Engineer: The antibody covers a largely helical surface of the multiple antibiotic resistance protein MarR from Alphaproteobacteria, where acidic and basic side chains flank a small nonpolar patch.

Target: MANDTIADYLVYQVARAHRRLHGELDDLLQEEGVQVEHWRVLDILSDGRGRSMGELASLVLMNHPALTKMLDKMVSNALVHRLPDINDARRVLVFITESGRALHDRIKEAVDAHDEALNRKLGKRDVARLKQILDTLDHAN

Starting Fv: VH: QVQLVQSGAEVKKPGASVKVSCKASGYNFTNYNMNWVRQAPGQGLEWMGEIYAGPLGIYYDEKFQGRVTMTRDTSISTAYMELSRLRSDDTAVYYCARYGYSGDSSLAYWGQGTTVTVSS VL: DIQMTQSPSFLSASVGDRVTITCRASQSVDTELAWYQQKPEKAPKRLIYKASNLDSGVPSRFSGSGSGTEFTLTISSLQPEDFATYYCQQGWTRTITFGQGTKLEIK

Predicted structure:
């Protein structure tokens, strides 16, 4: 296919889709006063494991300065806390608090409902195909 | 306990419109899609469409596109289905229905049905 | 759209019989298939979801099996309250579609 405009490029189409989907989830979470990235931090930490700053930045898809600023705010709101790594005192890990878990559990129902509604809107067949294509692009395999 | 309670029976003439309501209780109304299904006398089940949870909008089956409008009022946990330009073959029982759980693709909870009769 | 075809359309059986109803999809629906029971002037009641999972409160004499394009609903020992119309339904695609129904009557 000829690419007559910027909107014809695959990279641009993926960016627009991400912007729409991210914005929809942000709107959903607005009632709880959290952003998508706050939810990602809480969800990643919900297994009880501590994570380093580098691990979180990679999983949340944020640069270090932005994540640090956001984590400082989450610490001040008692949603997460920092502790020295018991195996390396020079290393600091981030953990979810009981208050952070309560917030996570409260919003997870709505986030899961939104994801399922999106799957129904696209149809499970097309979602399965899309996830395969995205996995190919990610080079995970 | 999830409950879906629909508005009462309607008798309409061809060319009119009908608006059926479905009041939901026992769950967080905005977290679940609402589906509409109809059944003509002696016939099978026919899916009409659904209004998605949150801000994701609505999808109508192609057969009803242009005649059906699905809306909701979250302040009173009520979904609506309006069918316009009624024909005699729109005579049916109309149901609202909801999926049972996250990841479900089938309808666990059903309203009692609303009979719509279209006759001249 | 995926078409769902049930067989038989009509079935006559006695209390105690084992009954099998088949549902065939025009394309694969993976395991996203459900079975419903409907009695006269009542809303449908879901029996089976995701091909083989028994819904809450449904007697264990009901079971479902299959994947892809061919599915079955089995009633192991028919009871008087089981005489009804049965529908399959696929939810794999954006458009939900139902089978035409199987009416199960007392012999």
């Amino acid at each position: 296919m000829a690419n007559d405009t910027i909107a014809d490029y695959l990279v641009y189409q993926v960016a627009r889709a991400h912007r729409r989907l991210h914005g929809e989830l942000d709107d959903l979470l607005q009632e709880e006063g959290v952003q998508v990235e706050h939810w990602r931090v809480l969800d990643i930490l919900s297994d009880g494991r501590g994570r380093s700053m580098g691990e979180l930045a990679s999983l949340v898809l944020m640069n270090h300065p932005a994540l640090t600023k956001m984590l400082d705010k989450m610490v001040s709101n008692a949603l997460v806390h920092r502790l020295p790594d018991i195996n390396d005192a020079r290393r600091v890990l981030v953990f979810i608090t009981e208050s952070g878990r309560a917030l996570h559990d409260r919003i997870k129902e709505a986030v899961d409902a939104h994801d399922e509604a999106l799957n129904r809107k696209l149809g499970k067949r097309d979602v399965a195909r899309l996830k395969q294509i995205l996995d190919t692009l990610d080079h995970a395999n | 306990q999830v409950q879906l309670v629909q508005s009462g029976a309607e008798v309409k003439k061809p060319g009119a419109s009908v608006k059926v309501s479905c009041k939901a209780s026992g769950y967080n109304f905005t977290n679940y899609n609402m589906n509409w299904v109809r059944q003509a006398p002696g016939q099978g089940l026919e899916w009409m469409g659904e209004i998605y949870a949150g801000p994701l909008g609505i999808y109508y089956d192609e057969k009803f596109q242009g005649r059906v409008t699905m809306t909701r009022d979250t302040s009173i946990s009520t979904a609506y289905m309006e069918l316009s330009r009624l024909r005699s073959d729109d005579t049916a029982v109309y149901y609202c229905a909801r999926y049972g759980y996250s990841g479900d693709s089938s309808l666990a909870y059903w309203g009692q049905g609303t009979t719509v009769t279209v006759s001249s | 759209d995926i078409q769902m075809t049930q067989s038989p359309s009509f079935l006559s059986a006695s209390v105690g019989d084992r009954v099998t109803i088949t549902c065939r999809a025009s394309q694969s629906v993976d395991t996203e298939l459900a079975w419903y029971q409907q009695k006269p002037e009542k809303a449908p009641k879901r029996l089976i979801y995701k091909a083989s999972n028994l819904d809450s409160g449904v007697p264990s004499r009901f079971s479902g099996s299959g994947s892809g394009t061919e599915f079955t609903l089995t009633i192991s020992s028919l009871q008087p309250e089981d005489f009804a119309t049965y529908y399959c339904q696929q939810g794999w695609t954006r458009t939900i579609t139902f089978g035409q129904g199987t009416k199960l009557e007392i012999k």

Analyst: Every structure and binding effect here is computed rather than measured. Numbering runs sequentially along each chain.

Engineer: What does heavy-chain N31K do in CDR-H1?

Analyst: It ranks about the same and is not kept. Asparagine rests against target A113, while lysine finds no stable partner. Heavy-chain L56 also loses some contacts, and light-chain W92 gains one with target A128.

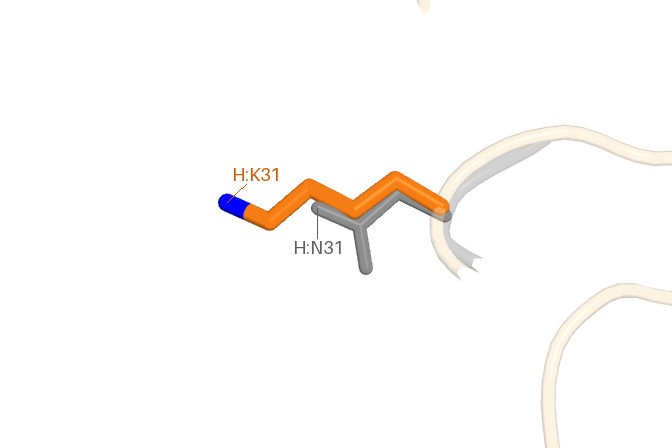
Heavy-chain N31K, with the old binder laid onto the new pose, has the old side chain gray and the new orange; target residues, blue elsewhere, are too distant to draw. Only one of the repeated predictions is pictured each time, with dashes for its possible hydrogen bonds; the text follows the consensus of the predictions, so the two can differ.

Engineer: And heavy-chain Y52L/L56F in CDR-H2?

Analyst: This candidate ranks better and becomes the best design so far. Leucine at 52 keeps tyrosine's contact with target K121 but loses R120. Phenylalanine at 56 still covers target H114, A117 and L118, and packs against K121 in place of a backbone hydrogen bond. A ring may fill that patch more fully, but neither substitution can be credited alone.

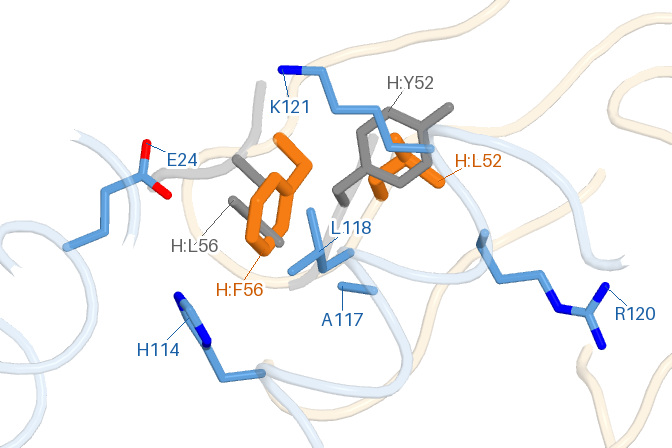
Heavy-chain Y52L/L56F is shown with target H114, A117, L118, R120 and K121.

Engineer: What about heavy-chain L52F/F56L?

Analyst: Predicted affinity is lower. The ring at 52 reaches target R120, and leucine at 56 recovers the backbone hydrogen bond to K121, but packing elsewhere on target A113 and K124 is lost. A ring at 52 apparently cannot replace one at 56.

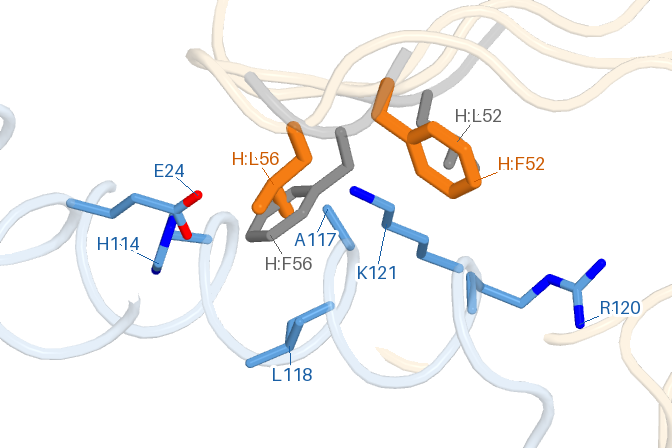
Heavy-chain L52F/F56L appears beside target H114, A117, L118, R120 and K121.

Engineer: Next door, how does heavy-chain P55D fare?

Analyst: It ranks far worse. Proline lies against target E24, so aspartate might bring like charges together while loosening the loop. No reliable binding pose emerges to check that inference.

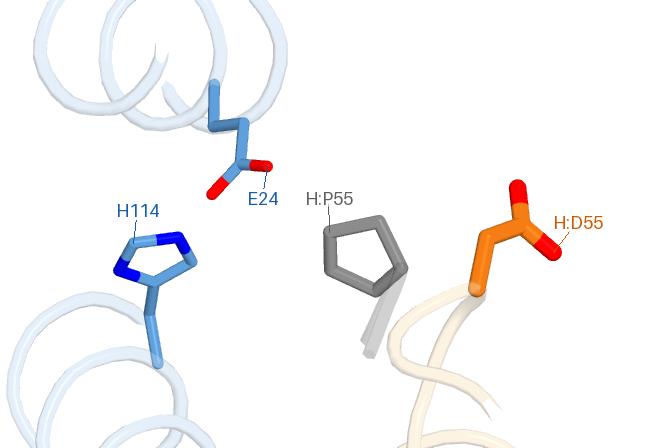
Heavy-chain P55D is drawn with target E24 and H114.

Engineer: And heavy-chain F56T?

Analyst: It is expected to be a much weaker binder. Its placement is uncertain, but small, polar threonine probably cannot span target H114, A117, L118 and K121 as phenylalanine does.

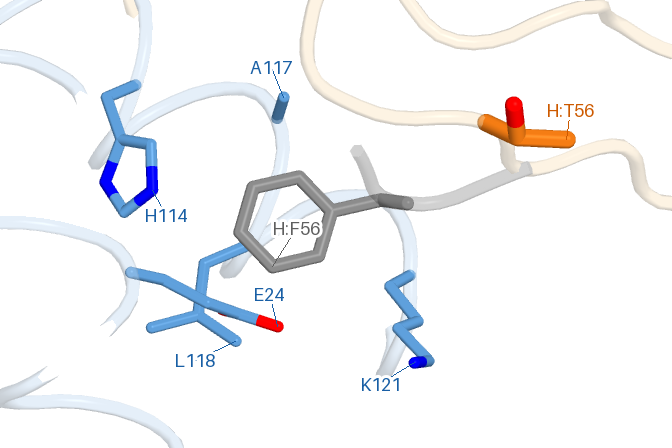
Heavy-chain F56T is laid onto the earlier pose, beside target H114, A117, L118 and K121.

Engineer: What does heavy-chain F56Y give?

Analyst: The substitution is predicted to be tolerated, with no clear gain, so phenylalanine stays. Tyrosine covers the same patch and adds packing and a hydrogen bond with target E24, while light-chain R94 loses a bond to the backbone of target R120. A new hydrogen bond need not mean a net benefit.

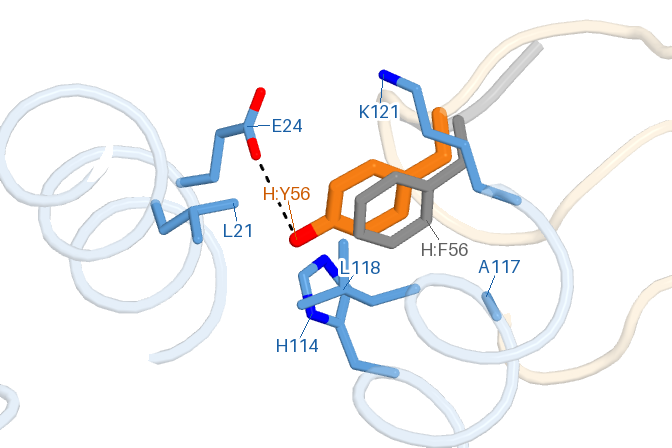
Heavy-chain F56Y is shown among target L21, E24, H114, A117, L118 and K121.

Engineer: Suppose heavy-chain F56H comes with light-chain W92Q in CDR-L3?

Analyst: The pair is predicted to be severely damaging, and the complex cannot be placed with confidence. Tryptophan lies across target K124, R125 and A128, with backbone hydrogen bonds to the first two. Both substitutions exchange broad hydrophobic surfaces for smaller, more polar ones, so either or both could be responsible.

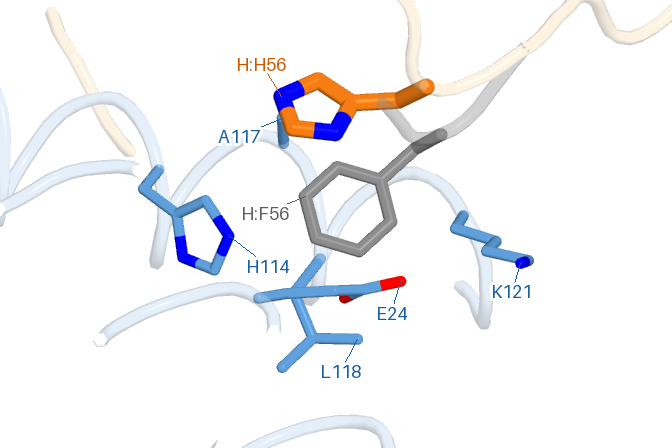
Heavy-chain F56H is laid onto the earlier pose, near target H114, A117, L118 and K121.

Engineer: And heavy-chain F56L/Y99V, which also involves CDR-H3?

Analyst: That ranks worse. Leucine only grazes target A117 and K121, and valine loses tyrosine's packing against R120. Contacts with target A113, E116 and K124 also go. The shorter side chains plausibly loosen the fit, though their effects are not separated.

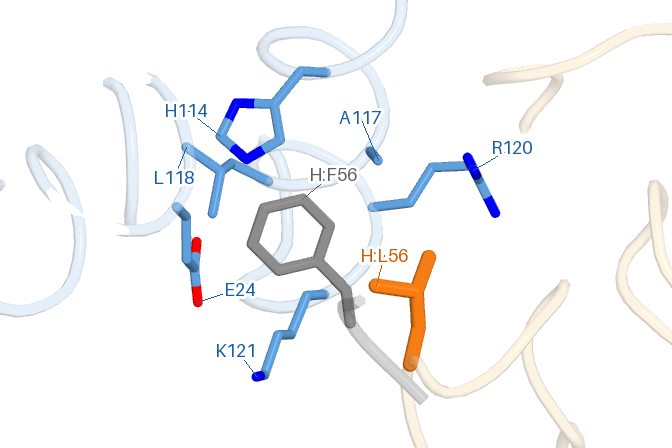
Heavy-chain F56L appears with target H114, A117, L118, R120 and K121.

Engineer: What happens with light-chain E32R in CDR-L1?

Analyst: Predicted affinity is far lower, with no dependable pose. Glutamate forms a salt bridge with target K124. Arginine would remove that attraction and probably repel the lysine.

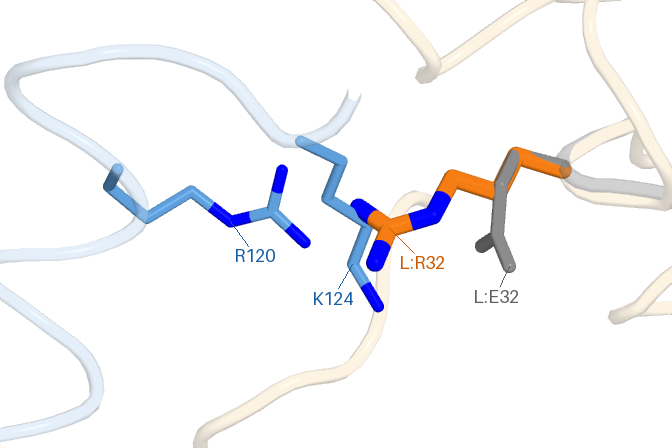
Light-chain E32R is laid onto the earlier pose, beside target R120 and K124.

Engineer: How about heavy-chain G103Y in CDR-H3?

Analyst: It ranks far better and joins heavy-chain Y52L/L56F in the best design so far. Glycine offers only backbone hydrogen bonds, to target E116 and K124. Tyrosine preserves them, packs against D115, E116 and N119, and hydrogen-bonds to D115. It seems to cover unused surface without disturbing the loop's hold.

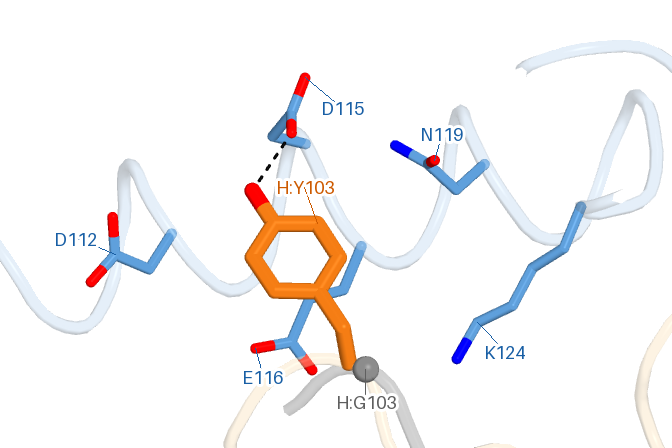
Heavy-chain G103Y is shown with target D115, E116, N119 and K124.

Engineer: From there, what does heavy-chain N31Q/G100V do?

Analyst: This candidate is expected to bind much more weakly. Glutamine keeps contact with target A110 but loses A113, and valine loses glycine's faint contact with E116. Heavy-chain L52, P55 and Y103 each shed some packing too. Branched valine might distort CDR-H3, but its effect is not isolated.

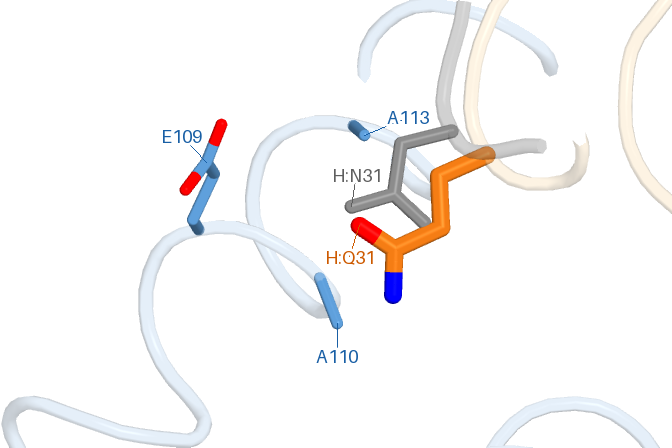
Heavy-chain N31Q is drawn beside target E109, A110 and A113.

Engineer: And heavy-chain F56L alone?

Analyst: It ranks far worse. Leucine touches the same target residues and even adds a backbone hydrogen bond to K121. However, heavy-chain P55 loses target E24 and H114, and heavy-chain L52 loses target R120. This isolates the value of phenylalanine in this design, and suggests that the ring helps seat its neighbours.

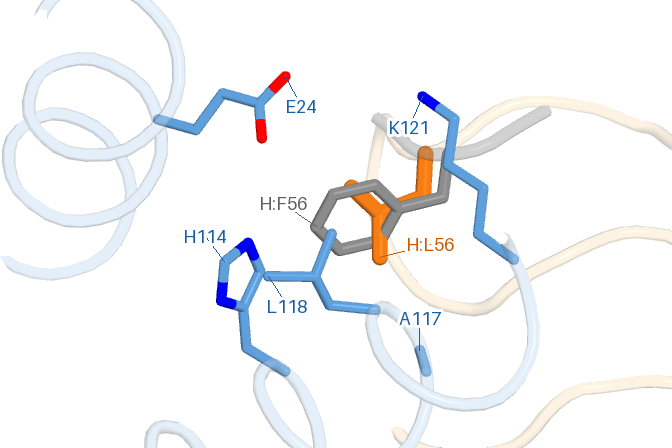
Heavy-chain F56L appears among target E24, H114, A117, L118 and K121.

Engineer: What about heavy-chain N31L?

Analyst: Predicted affinity is higher, making this the best design so far. Packing shifts from target A110 and A113 to E109 and A110, although heavy-chain Y103 loses its backbone hydrogen bond to target E116. Leucine may suit the alanine and the nonpolar stem of E109 better than asparagine does.

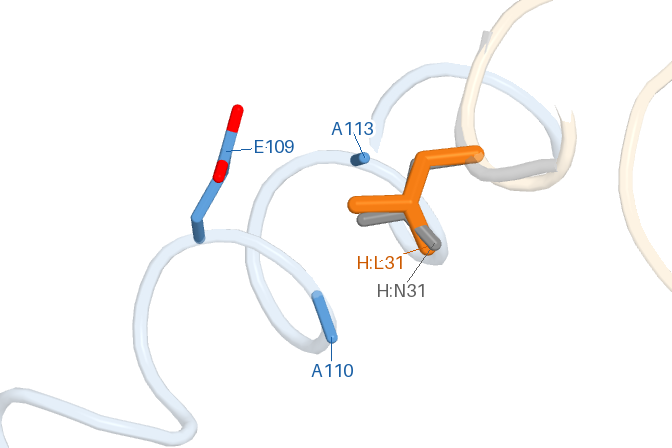
Heavy-chain N31L is shown with target E109, A110 and A113.

Engineer: How does light-chain R94D fare in CDR-L3?

Analyst: It is predicted to be highly damaging, and the pose is unresolved. Arginine packs against target K121 and hydrogen-bonds to the backbone of R120 and K121. Aspartate might look suited to those basic residues, but its short side chain cannot donate hydrogen bonds to backbone carbonyls, which may explain the drop.

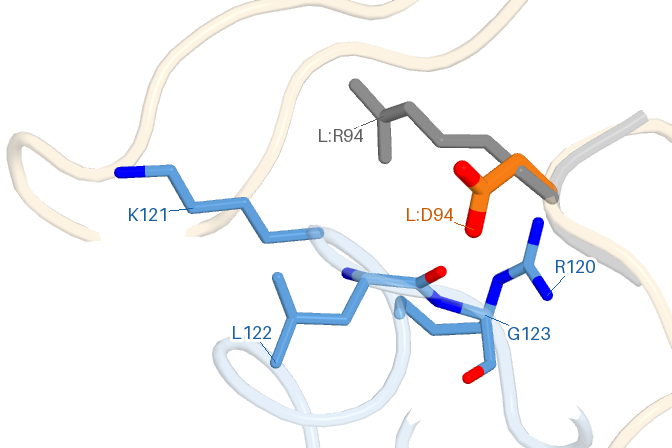
Light-chain R94D is laid onto the earlier pose, near target R120, K121, L122 and G123.

Engineer: And light-chain Q27Y in CDR-L1?

Analyst: The ranking is essentially unchanged, so glutamine stays. Its hydrogen bond to target R125 disappears and tyrosine makes no lasting contact, suggesting that this bond contributes little.

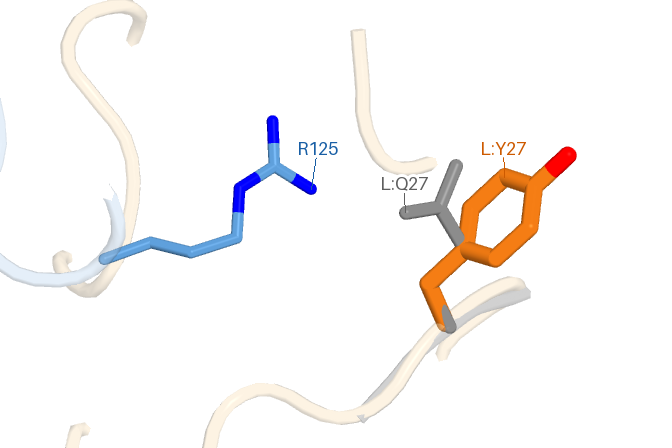
Light-chain Q27Y is drawn with target R125.

Engineer: Which candidate is best overall?

Analyst: The one carrying heavy-chain N31L/Y52L/L56F/G103Y, with the light chain unchanged. It ranks far better than the start, and its interface is confidently predicted.

Sequence: VH: QVQLVQSGAEVKKPGASVKVSCKASGYNFTLYNMNWVRQAPGQGLEWMGEILAGPFGIYYDEKFQGRVTMTRDTSISTAYMELSRLRSDDTAVYYCARYGYSYDSSLAYWGQGTTVTVSS VL: DIQMTQSPSFLSASVGDRVTITCRASQSVDTELAWYQQKPEKAPKRLIYKASNLDSGVPSRFSGSGSGTEFTLTISSLQPEDFATYYCQQGWTRTITFGQGTKLEIK

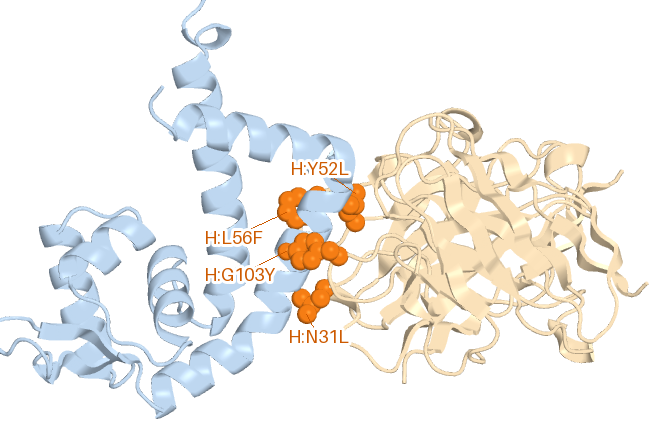
The whole final complex shows the target in pale blue, the binder in pale orange and side chains that differ from the start as orange spheres.

Engineer: So what does this target want from a binder?

Analyst: The predictions favor phenylalanine or tyrosine at heavy-chain 56, over target H114, A117, L118 and K121. They also favor tyrosine at heavy-chain 103, against target D115, E116 and N119, and leucine at heavy-chain 31, beside target E109 and A110.

At the basic end, they favor acidic light-chain E32 opposite target K124 and a long hydrogen-bond donor, light-chain R94, reaching the target backbone. The best candidate also retains heavy-chain E50 and Y99 against target R120, and light-chain W92 across target K124 and R125, though none is tested alone.

They argue against smaller side chains at heavy-chain 56, aspartate in place of heavy-chain P55, the heavy-chain N31Q/G100V pair, and charge reversal at light-chain 32 or 94.